# Editing a nanobody against a bacterial plasmid stabilization protein

Target, a bacterial plasmid stabilization protein: MEQKRFEVIFSPSAQKDLEKLEVDKALQLATDIKIYLETSPFPFGKTRIKKLTNFDPPLYRLRSGVFRIYYRIHPKEVIVLAITHKKNSEKFLKKFR

Starting nanobody, numbered sequentially along the chain: QVQLQESGGGLVQAGGSLRLSCAASGSSFSTKVFGWYRQAPGKEREFVAAINTVSKTNYADSVKGRFTISRDNAKNTVYLQMNSLKPEDTAVYYCAVLNLAEARWDYWGQGTQVTVSS

Backbone model:
Amino acid sequence: MEQKRFEVIFSPSAQKDLEKLEVDKALQLATDIKIYLETSPFPFGKTRIKKLTNFDPPLYRLRSGVFRIYYRIHPKEVIVLAITHKKNSEKFLKKFR
Amino acid sequence: QVQLQESGGGLVQAGGSLRLSCAASGSSFSTKVFGWYRQAPGKEREFVAAINTVSKTNYADSVKGRFTISRDNAKNTVYLQMNSLKPEDTAVYYCAVLNLAEARWDYWGQGTQVTVSS
């Protein structure tokens, strides 16, 4: 039985990214991200998660279909910072820095 | 905080029309995303329609072409125009505000009963 270990919170910028989708699809995607990350947001045992190099504090990326979800991990919290389409990931990372 | 109050329900014959209203009190109506859900006896609450901050809408397949969601930011009110009503539309209708920060619907109203007779 897996238990929730982290509260997953979508930042204002991530909320703005979700608002580009139809409401039902935005909620489904946000719910899927929340459920996937709330038990463990770390790459160990989860091949869809990558710790990105050269970010301080560490930045993580989750792959979900065509979407890339960028987040940071805090004690008992995961803050989702952005949700981008895979074709826009490189452009996003340049601007994120 | 937001408080929501639904109104406009009632008894109507199949094929008829009703217009539901969801009056919102509190701050920042224009920045909120609203949805309508319904719950028939013995069933789970199901999605009906939603409208975002720029009036983009989406609908459950069962109501497309018959129901129209709209919003009036000047009156702080969301509407659900229901046409070509069927007995299977009988339910309590609720409005709510989407909380994207936590991926859930919040501030549910008390609901308004819609009963469609055959």

Every structure described here, and every gain, loss or tie in binding, was computed rather than measured.

## Design 1: A101→W

When A101→W was introduced into the starting nanobody's CDR3, predicted binding declined. The alanine's backbone had hydrogen-bonded to that of target F10. Tryptophan lay against target I9, F10 and Q15 and bonded to K34 through its backbone, but the F10 bond disappeared, suggesting that extra bulk was a poor trade.

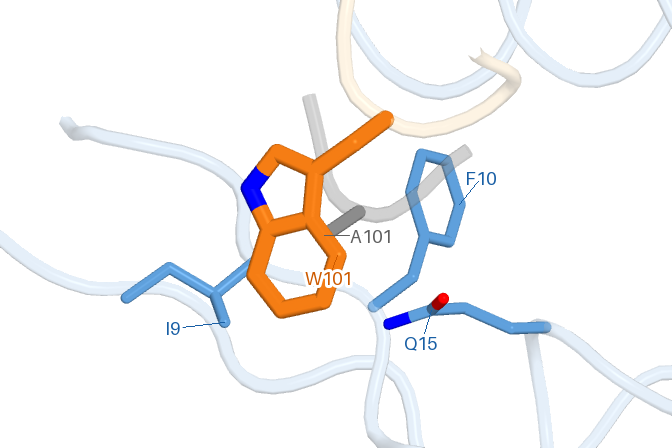
A101→W beside target I9, F10 and Q15, with the old side chain gray, the new one orange and target residues blue. The close-ups each come from a single predicted structure, whose polar contacts are dashed; the description keeps to bonds found in a majority of the models.

## Design 2: N58→Y and L100→N

N58→Y with L100→N seemed to hurt modelled binding badly. In CDR2, N58 had hydrogen-bonded to target V23 and D24, while L100 in CDR3 had rested against target Q15, L18 and E19. The variant could not be placed reliably, and neither edit could be blamed alone.

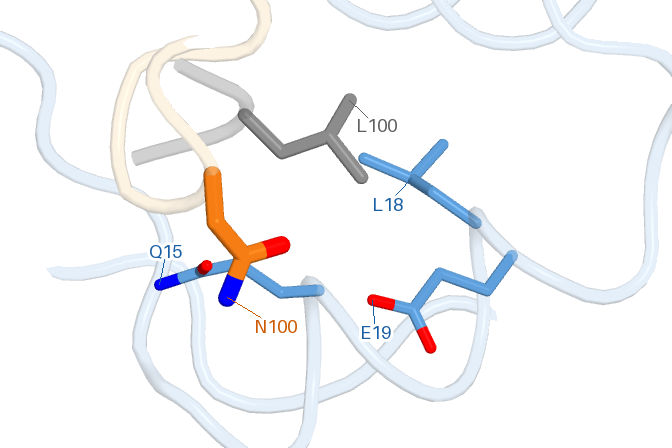
L100→N, overlaid on the parent's pose, near target Q15, L18 and E19.

## Design 3: L98→G

With L98→G in CDR3, the binder's affinity was expected to fall steeply. Leucine had only grazed target V23 and L27, so contacts hardly explained why no dependable pose emerged. Glycine may have loosened the loop.

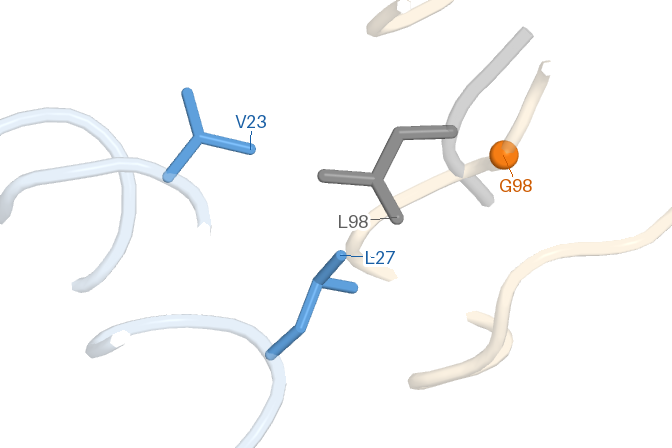
L98→G near target V23 and L27.

## Design 4: N58→S

When N58→S was introduced, predicted binding improved, and this design became the parent sequence. Serine only brushed target E22, V23 and D24, giving up asparagine's hydrogen bonds, while binder F47 gained contact with target D24. A smaller side chain perhaps let the neighboring surfaces fit better.

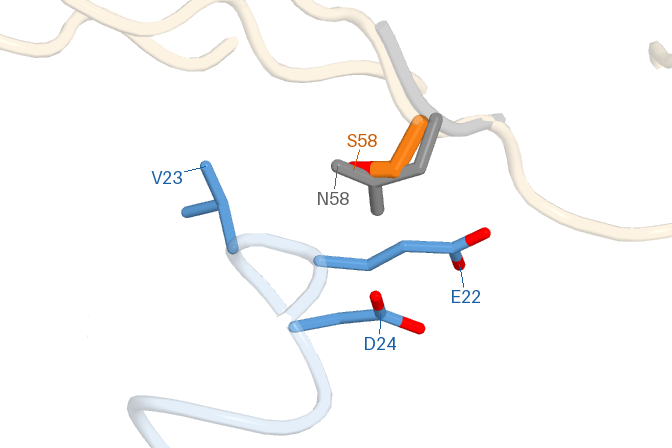
N58→S beside target E22, V23 and D24.

## Design 5: S58→F and E102→D

Pairing S58→F with E102→D appeared to weaken computed binding greatly. No convincing complex emerged. Binder S58 had skimmed target E22 to D24, and E102 in CDR3 had sat near the like-charged target E7. Aspartate kept that charge and phenylalanine may have crowded CDR2, but their effects were not separated.

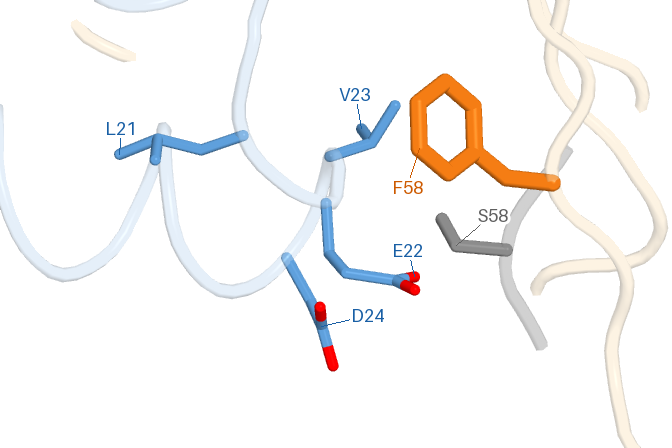
S58→F beside target L21 to D24.

## Design 6: E102→G

A binder carrying E102→G was expected to lose much affinity. Glycine removed the like charge near target E7, but also the backbone hydrogen bond to target K34, and binder A101 lost its bond to target F10. New bonds from binder N52 did not compensate, possibly because CDR3 became too flexible.

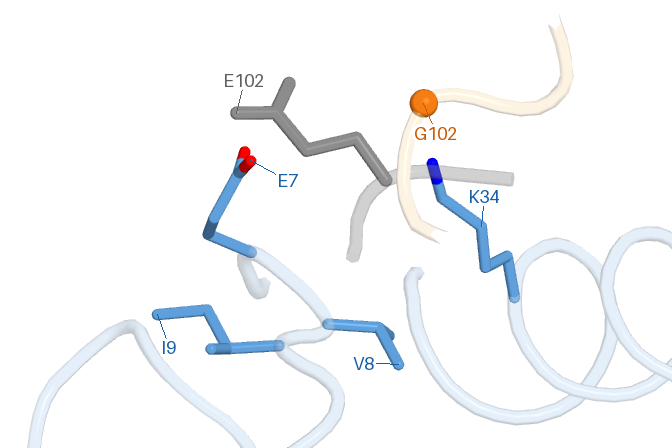
E102→G near target E7, V8, I9 and K34.

## Design 7: A103→M

When A103→M entered the parent sequence, modelled binding declined sharply. This CDR3 alanine had touched target A30, and methionine also reached T31 and K34. However, the binder shifted and lost contacts with target Q15, V23 and D24, as though the longer side chain had levered it aside.

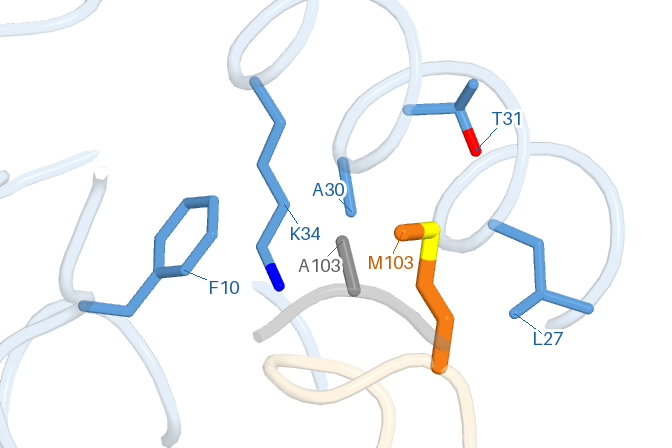
A103→M among target F10, L27, A30, T31 and K34.

## Design 8: V33→W

V33→W in CDR1 looked about neutral for predicted binding and was not kept. Valine had met target V23, whereas tryptophan reached E19, A26 and L27. Other contacts around target V23 and D24 were reshuffled, with gains and losses apparently cancelling.

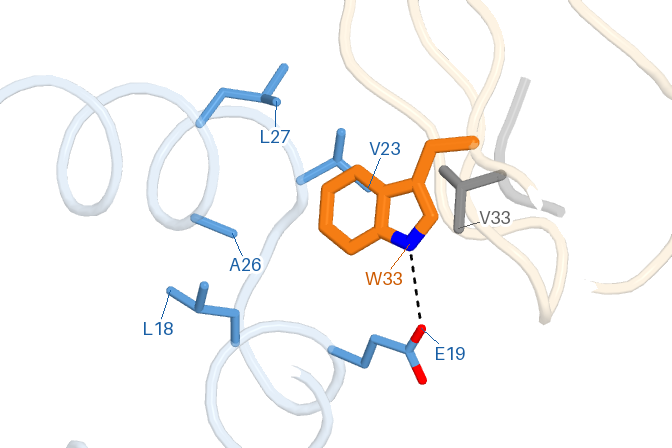
V33→W among target E19, V23, A26 and L27.

## Design 9: S58→F and A101→F

With S58→F and A101→F together, affinity was predicted to plunge, and the binder's placement was uncertain. Rings replaced two small residues, one beside target E22 to D24 and one bonded to the backbone of target F10. Crowding at either site was plausible.

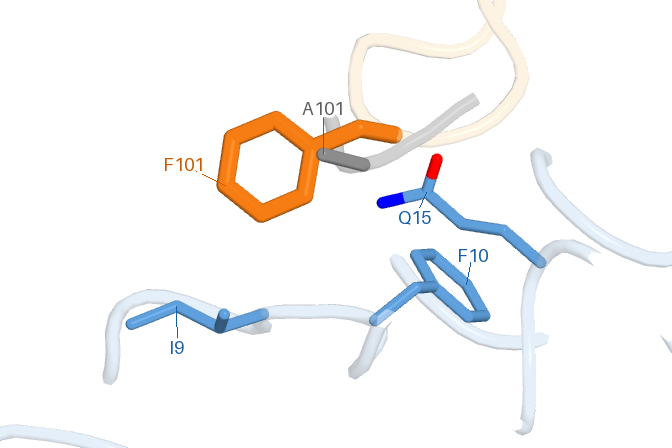
A101→F beside target I9, F10 and Q15.

## Design 10: E102→Y

When E102→Y was introduced, computed binding held roughly steady, and the parent sequence stayed unchanged. Tyrosine kept the backbone bond to target K34 and replaced charge repulsion with packing against target E7 and I9. Possibly offsetting this, binder R104 approached the similarly positive target K34, and binder F47 and W105 lost contacts.

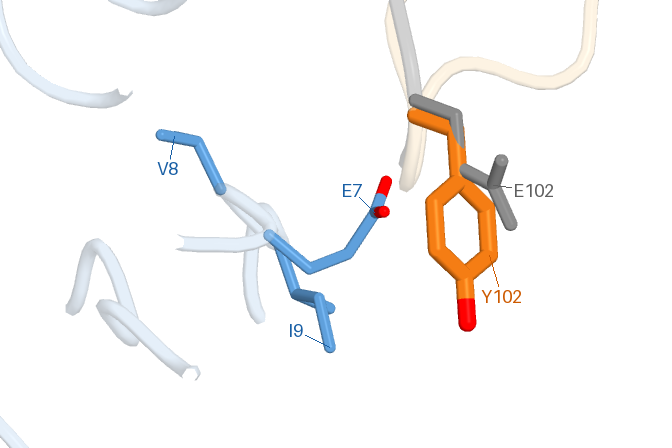
E102→Y beside target E7, V8 and I9.

## Design 11: V33→F and L98→M

V33→F with L98→M seemed to hurt predicted binding. Both kept their old contacts, with phenylalanine adding target E19 and A26 and methionine adding target V23. Binder F47 left target D24, but that also happened in neutral designs, so the contacts did not explain the decline.

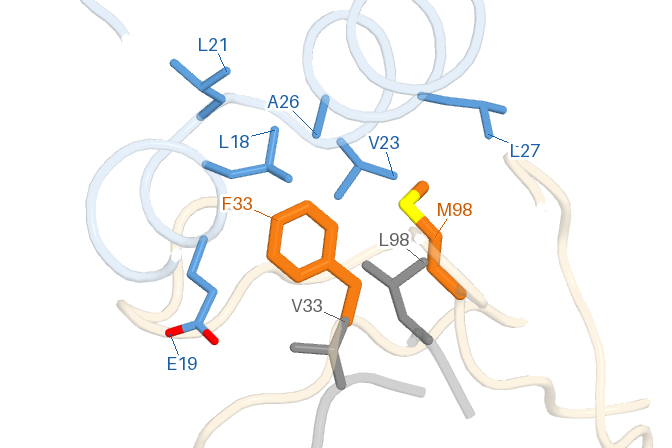
V33→F and L98→M near target E19, V23, A26 and L27.

## Design 12: L100→F

A binder bearing L100→F was expected to lose affinity. The ring retained leucine's contacts with target L18 and E19 but exchanged Q15 for A26. Binder A101 and E102 lost their backbone bonds to target F10 and K34, suggesting that the ring displaced this stretch of CDR3.

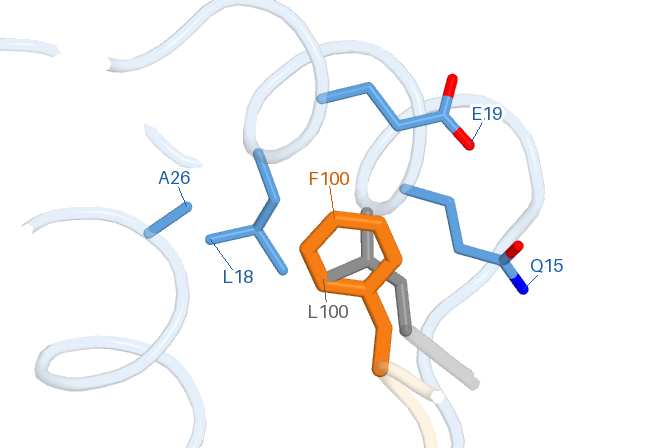
L100→F among target Q15, L18, E19 and A26.

## Design 13: A103→G and W105→N

When A103→G and W105→N were introduced into CDR3, predicted binding improved, and both joined S58 in the parent sequence. Alanine had rested on target A30, and tryptophan on V23 and L27, whereas their replacements made little contact. The binder shifted, bringing its V33 and N52 against target E19. Trimming CDR3 may have allowed a better seating, though neither edit was tested alone.

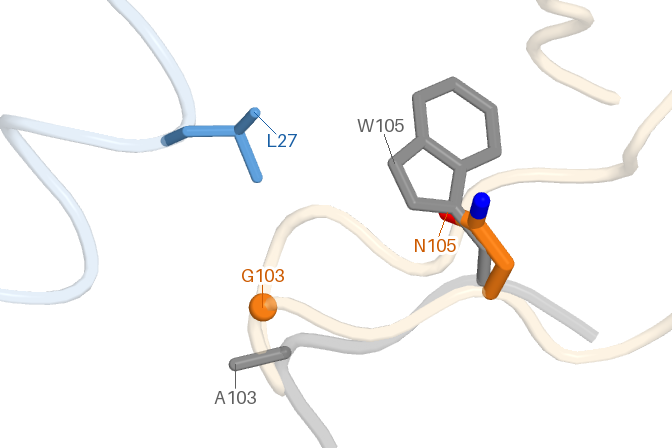
A103→G and W105→N near target L27, with the old binder overlaid on the new pose.

## Design 14: S58→T and E102→Y

S58→T with E102→Y appeared to help modelled binding, and both were carried forward. Threonine preserved the hydrogen bond that serine by then made to the backbone of target V23, and added packing against D24. Where glutamate had only grazed target K34, tyrosine lay against F10 and bonded to its backbone. Either gain could have contributed.

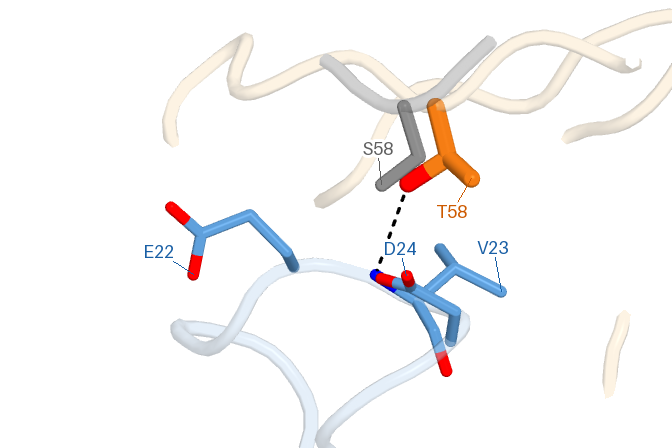
S58→T beside target E22, V23 and D24.

## Design 15: V33→K and T53→H

With V33→K and T53→H, affinity was expected to drop heavily, and no trustworthy pose was found. Binder V33 had leaned on target E19, while T53 in CDR2 had bonded to that residue's backbone. A positive charge near glutamate might look attractive, but close fit perhaps mattered more.

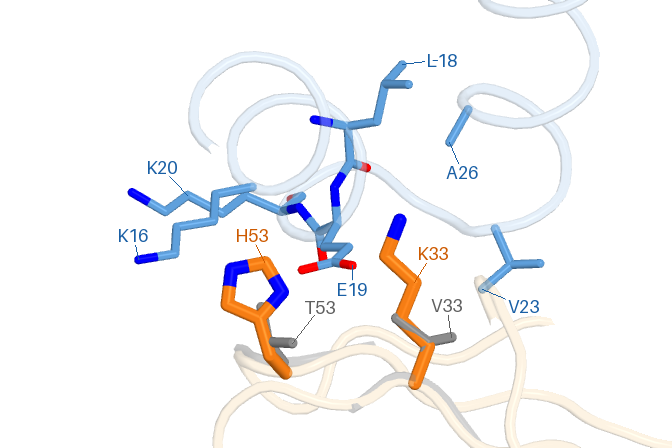
V33→K and T53→H, overlaid on the parent's pose, near target K16, E19, K20 and V23.

## Design 16: T53→R and L100→Y

When T53→R and L100→Y entered the parent sequence, computed binding fell sharply, leaving the pose unresolved. Binder T53 had held the backbone of target E19, and L100 had nestled among target E19, V23, A26 and L27. Either larger side chain may have overfilled its site.

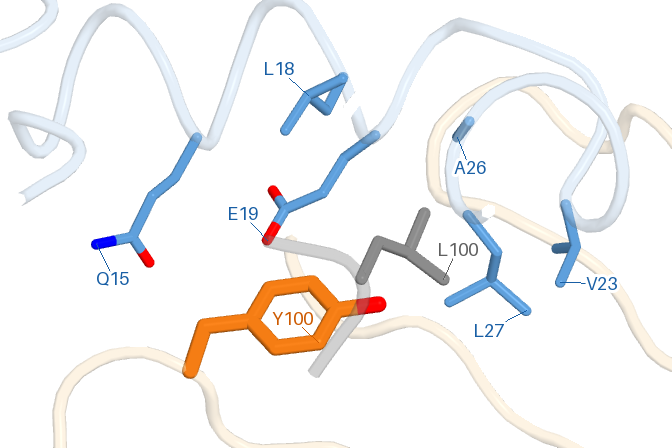
L100→Y, overlaid on the parent's pose, among target E19, V23, A26 and L27.

## Design 17: T53→P and A101→L

T53→P with A101→L seemed very damaging to predicted binding, and gave no reliable complex. Proline lacks both a hydroxyl and a backbone NH, which may have broken the bonds to target E19. Leucine may also have crowded target F10 and Q15, where alanine had fitted.

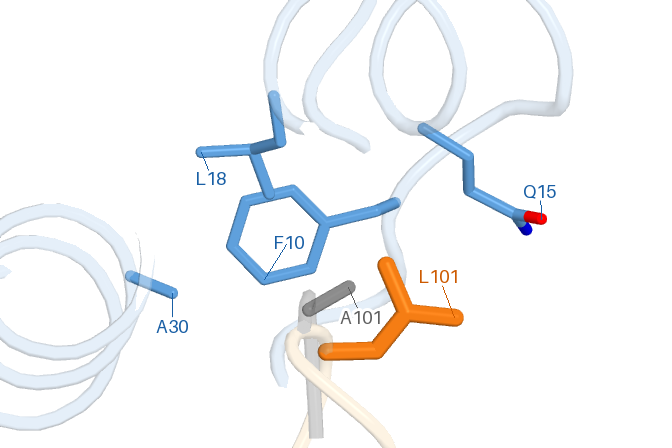
A101→L beside target F10, Q15, L18 and A30.

## Design 18: V33→S and A101→V

A binder carrying V33→S and A101→V was expected to bind far more weakly. Serine nearly lost contact with target E19. Valine kept alanine's contacts with target F10 and Q15, but binder Y102 lost its hold on F10, perhaps displaced by its branched neighbor. Either edit could have been responsible.

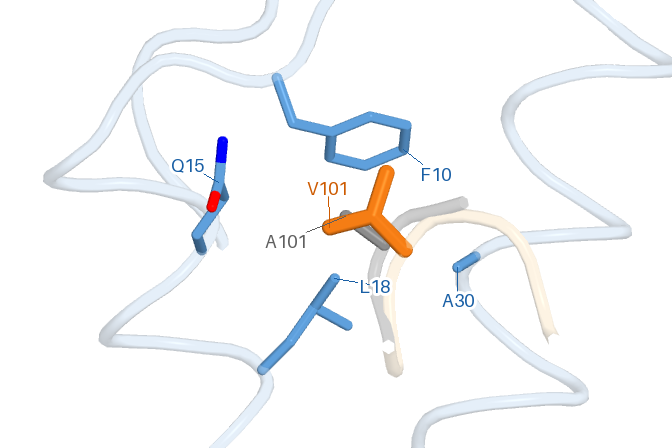
A101→V beside target F10, Q15, L18 and A30.

## Design 19: N52→D and L98→V

When N52→D and L98→V were introduced, modelled binding declined steeply, with no clear placement. In CDR2, N52 had bonded to the backbone of target E19, K20 and L21, whereas binder L98 had merely brushed target V23. Aspartate cannot donate hydrogen bonds as asparagine's side chain does, a plausible cause, though valine may also have disturbed CDR3.

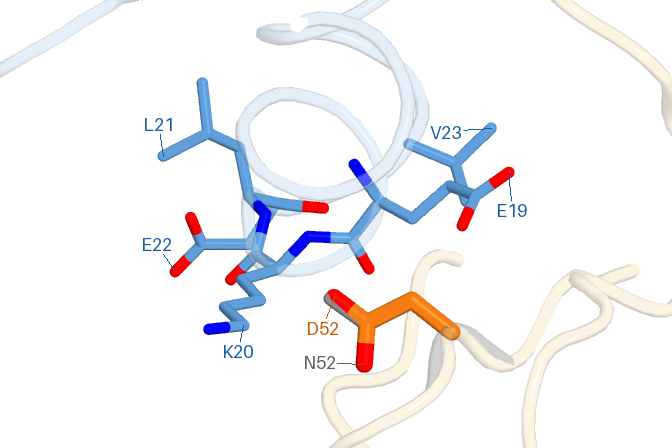
N52→D, overlaid on the parent's pose, beside target E19 to V23.

## The combined edits: N58→T, E102→Y, A103→G and W105→N

Design 14 was the best overall, with a confidently modelled interface and far better predicted binding than the start.

Its sequence: QVQLQESGGGLVQAGGSLRLSCAASGSSFSTKVFGWYRQAPGKEREFVAAINTVSKTTYADSVKGRFTISRDNAKNTVYLQMNSLKPEDTAVYYCAVLNLAYGRNDYWGQGTQVTVSS

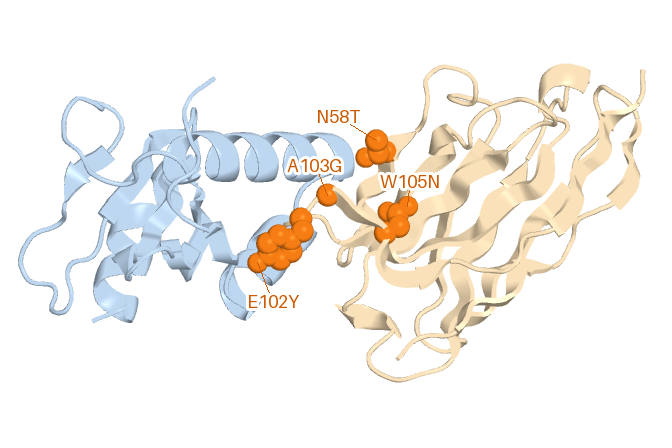
The whole final complex, with the target pale blue, the binder pale orange and side chains that differ from the start as orange spheres.

## What the predictions favored

The predictions favored a binder whose CDR2 held the target's backbone from E19 to V23 through compact polar residues: N52, T53 and serine or threonine at 58. Binder V33, A50, V54 and K56 packed along the same stretch. In CDR3, they favored leucine at 100 against target E19, V23, A26 and L27, a small alanine at 101 against target F10 and Q15, and tyrosine at 102 against target F10. That tyrosine was neutral alone, and was kept only alongside T58, after G103 and N105 had together repositioned the binder.

The clearest things to avoid were glycine at binder positions 98 or 102 and extra bulk at 100, 101 or 103. Aromatic rings at 58 and replacements for N52 or T53 also fared poorly, though only paired edits tested them. Overall, predicted binding seemed to depend more on fit and hydrogen bonds to the target's backbone than on larger side chains touching more of the target.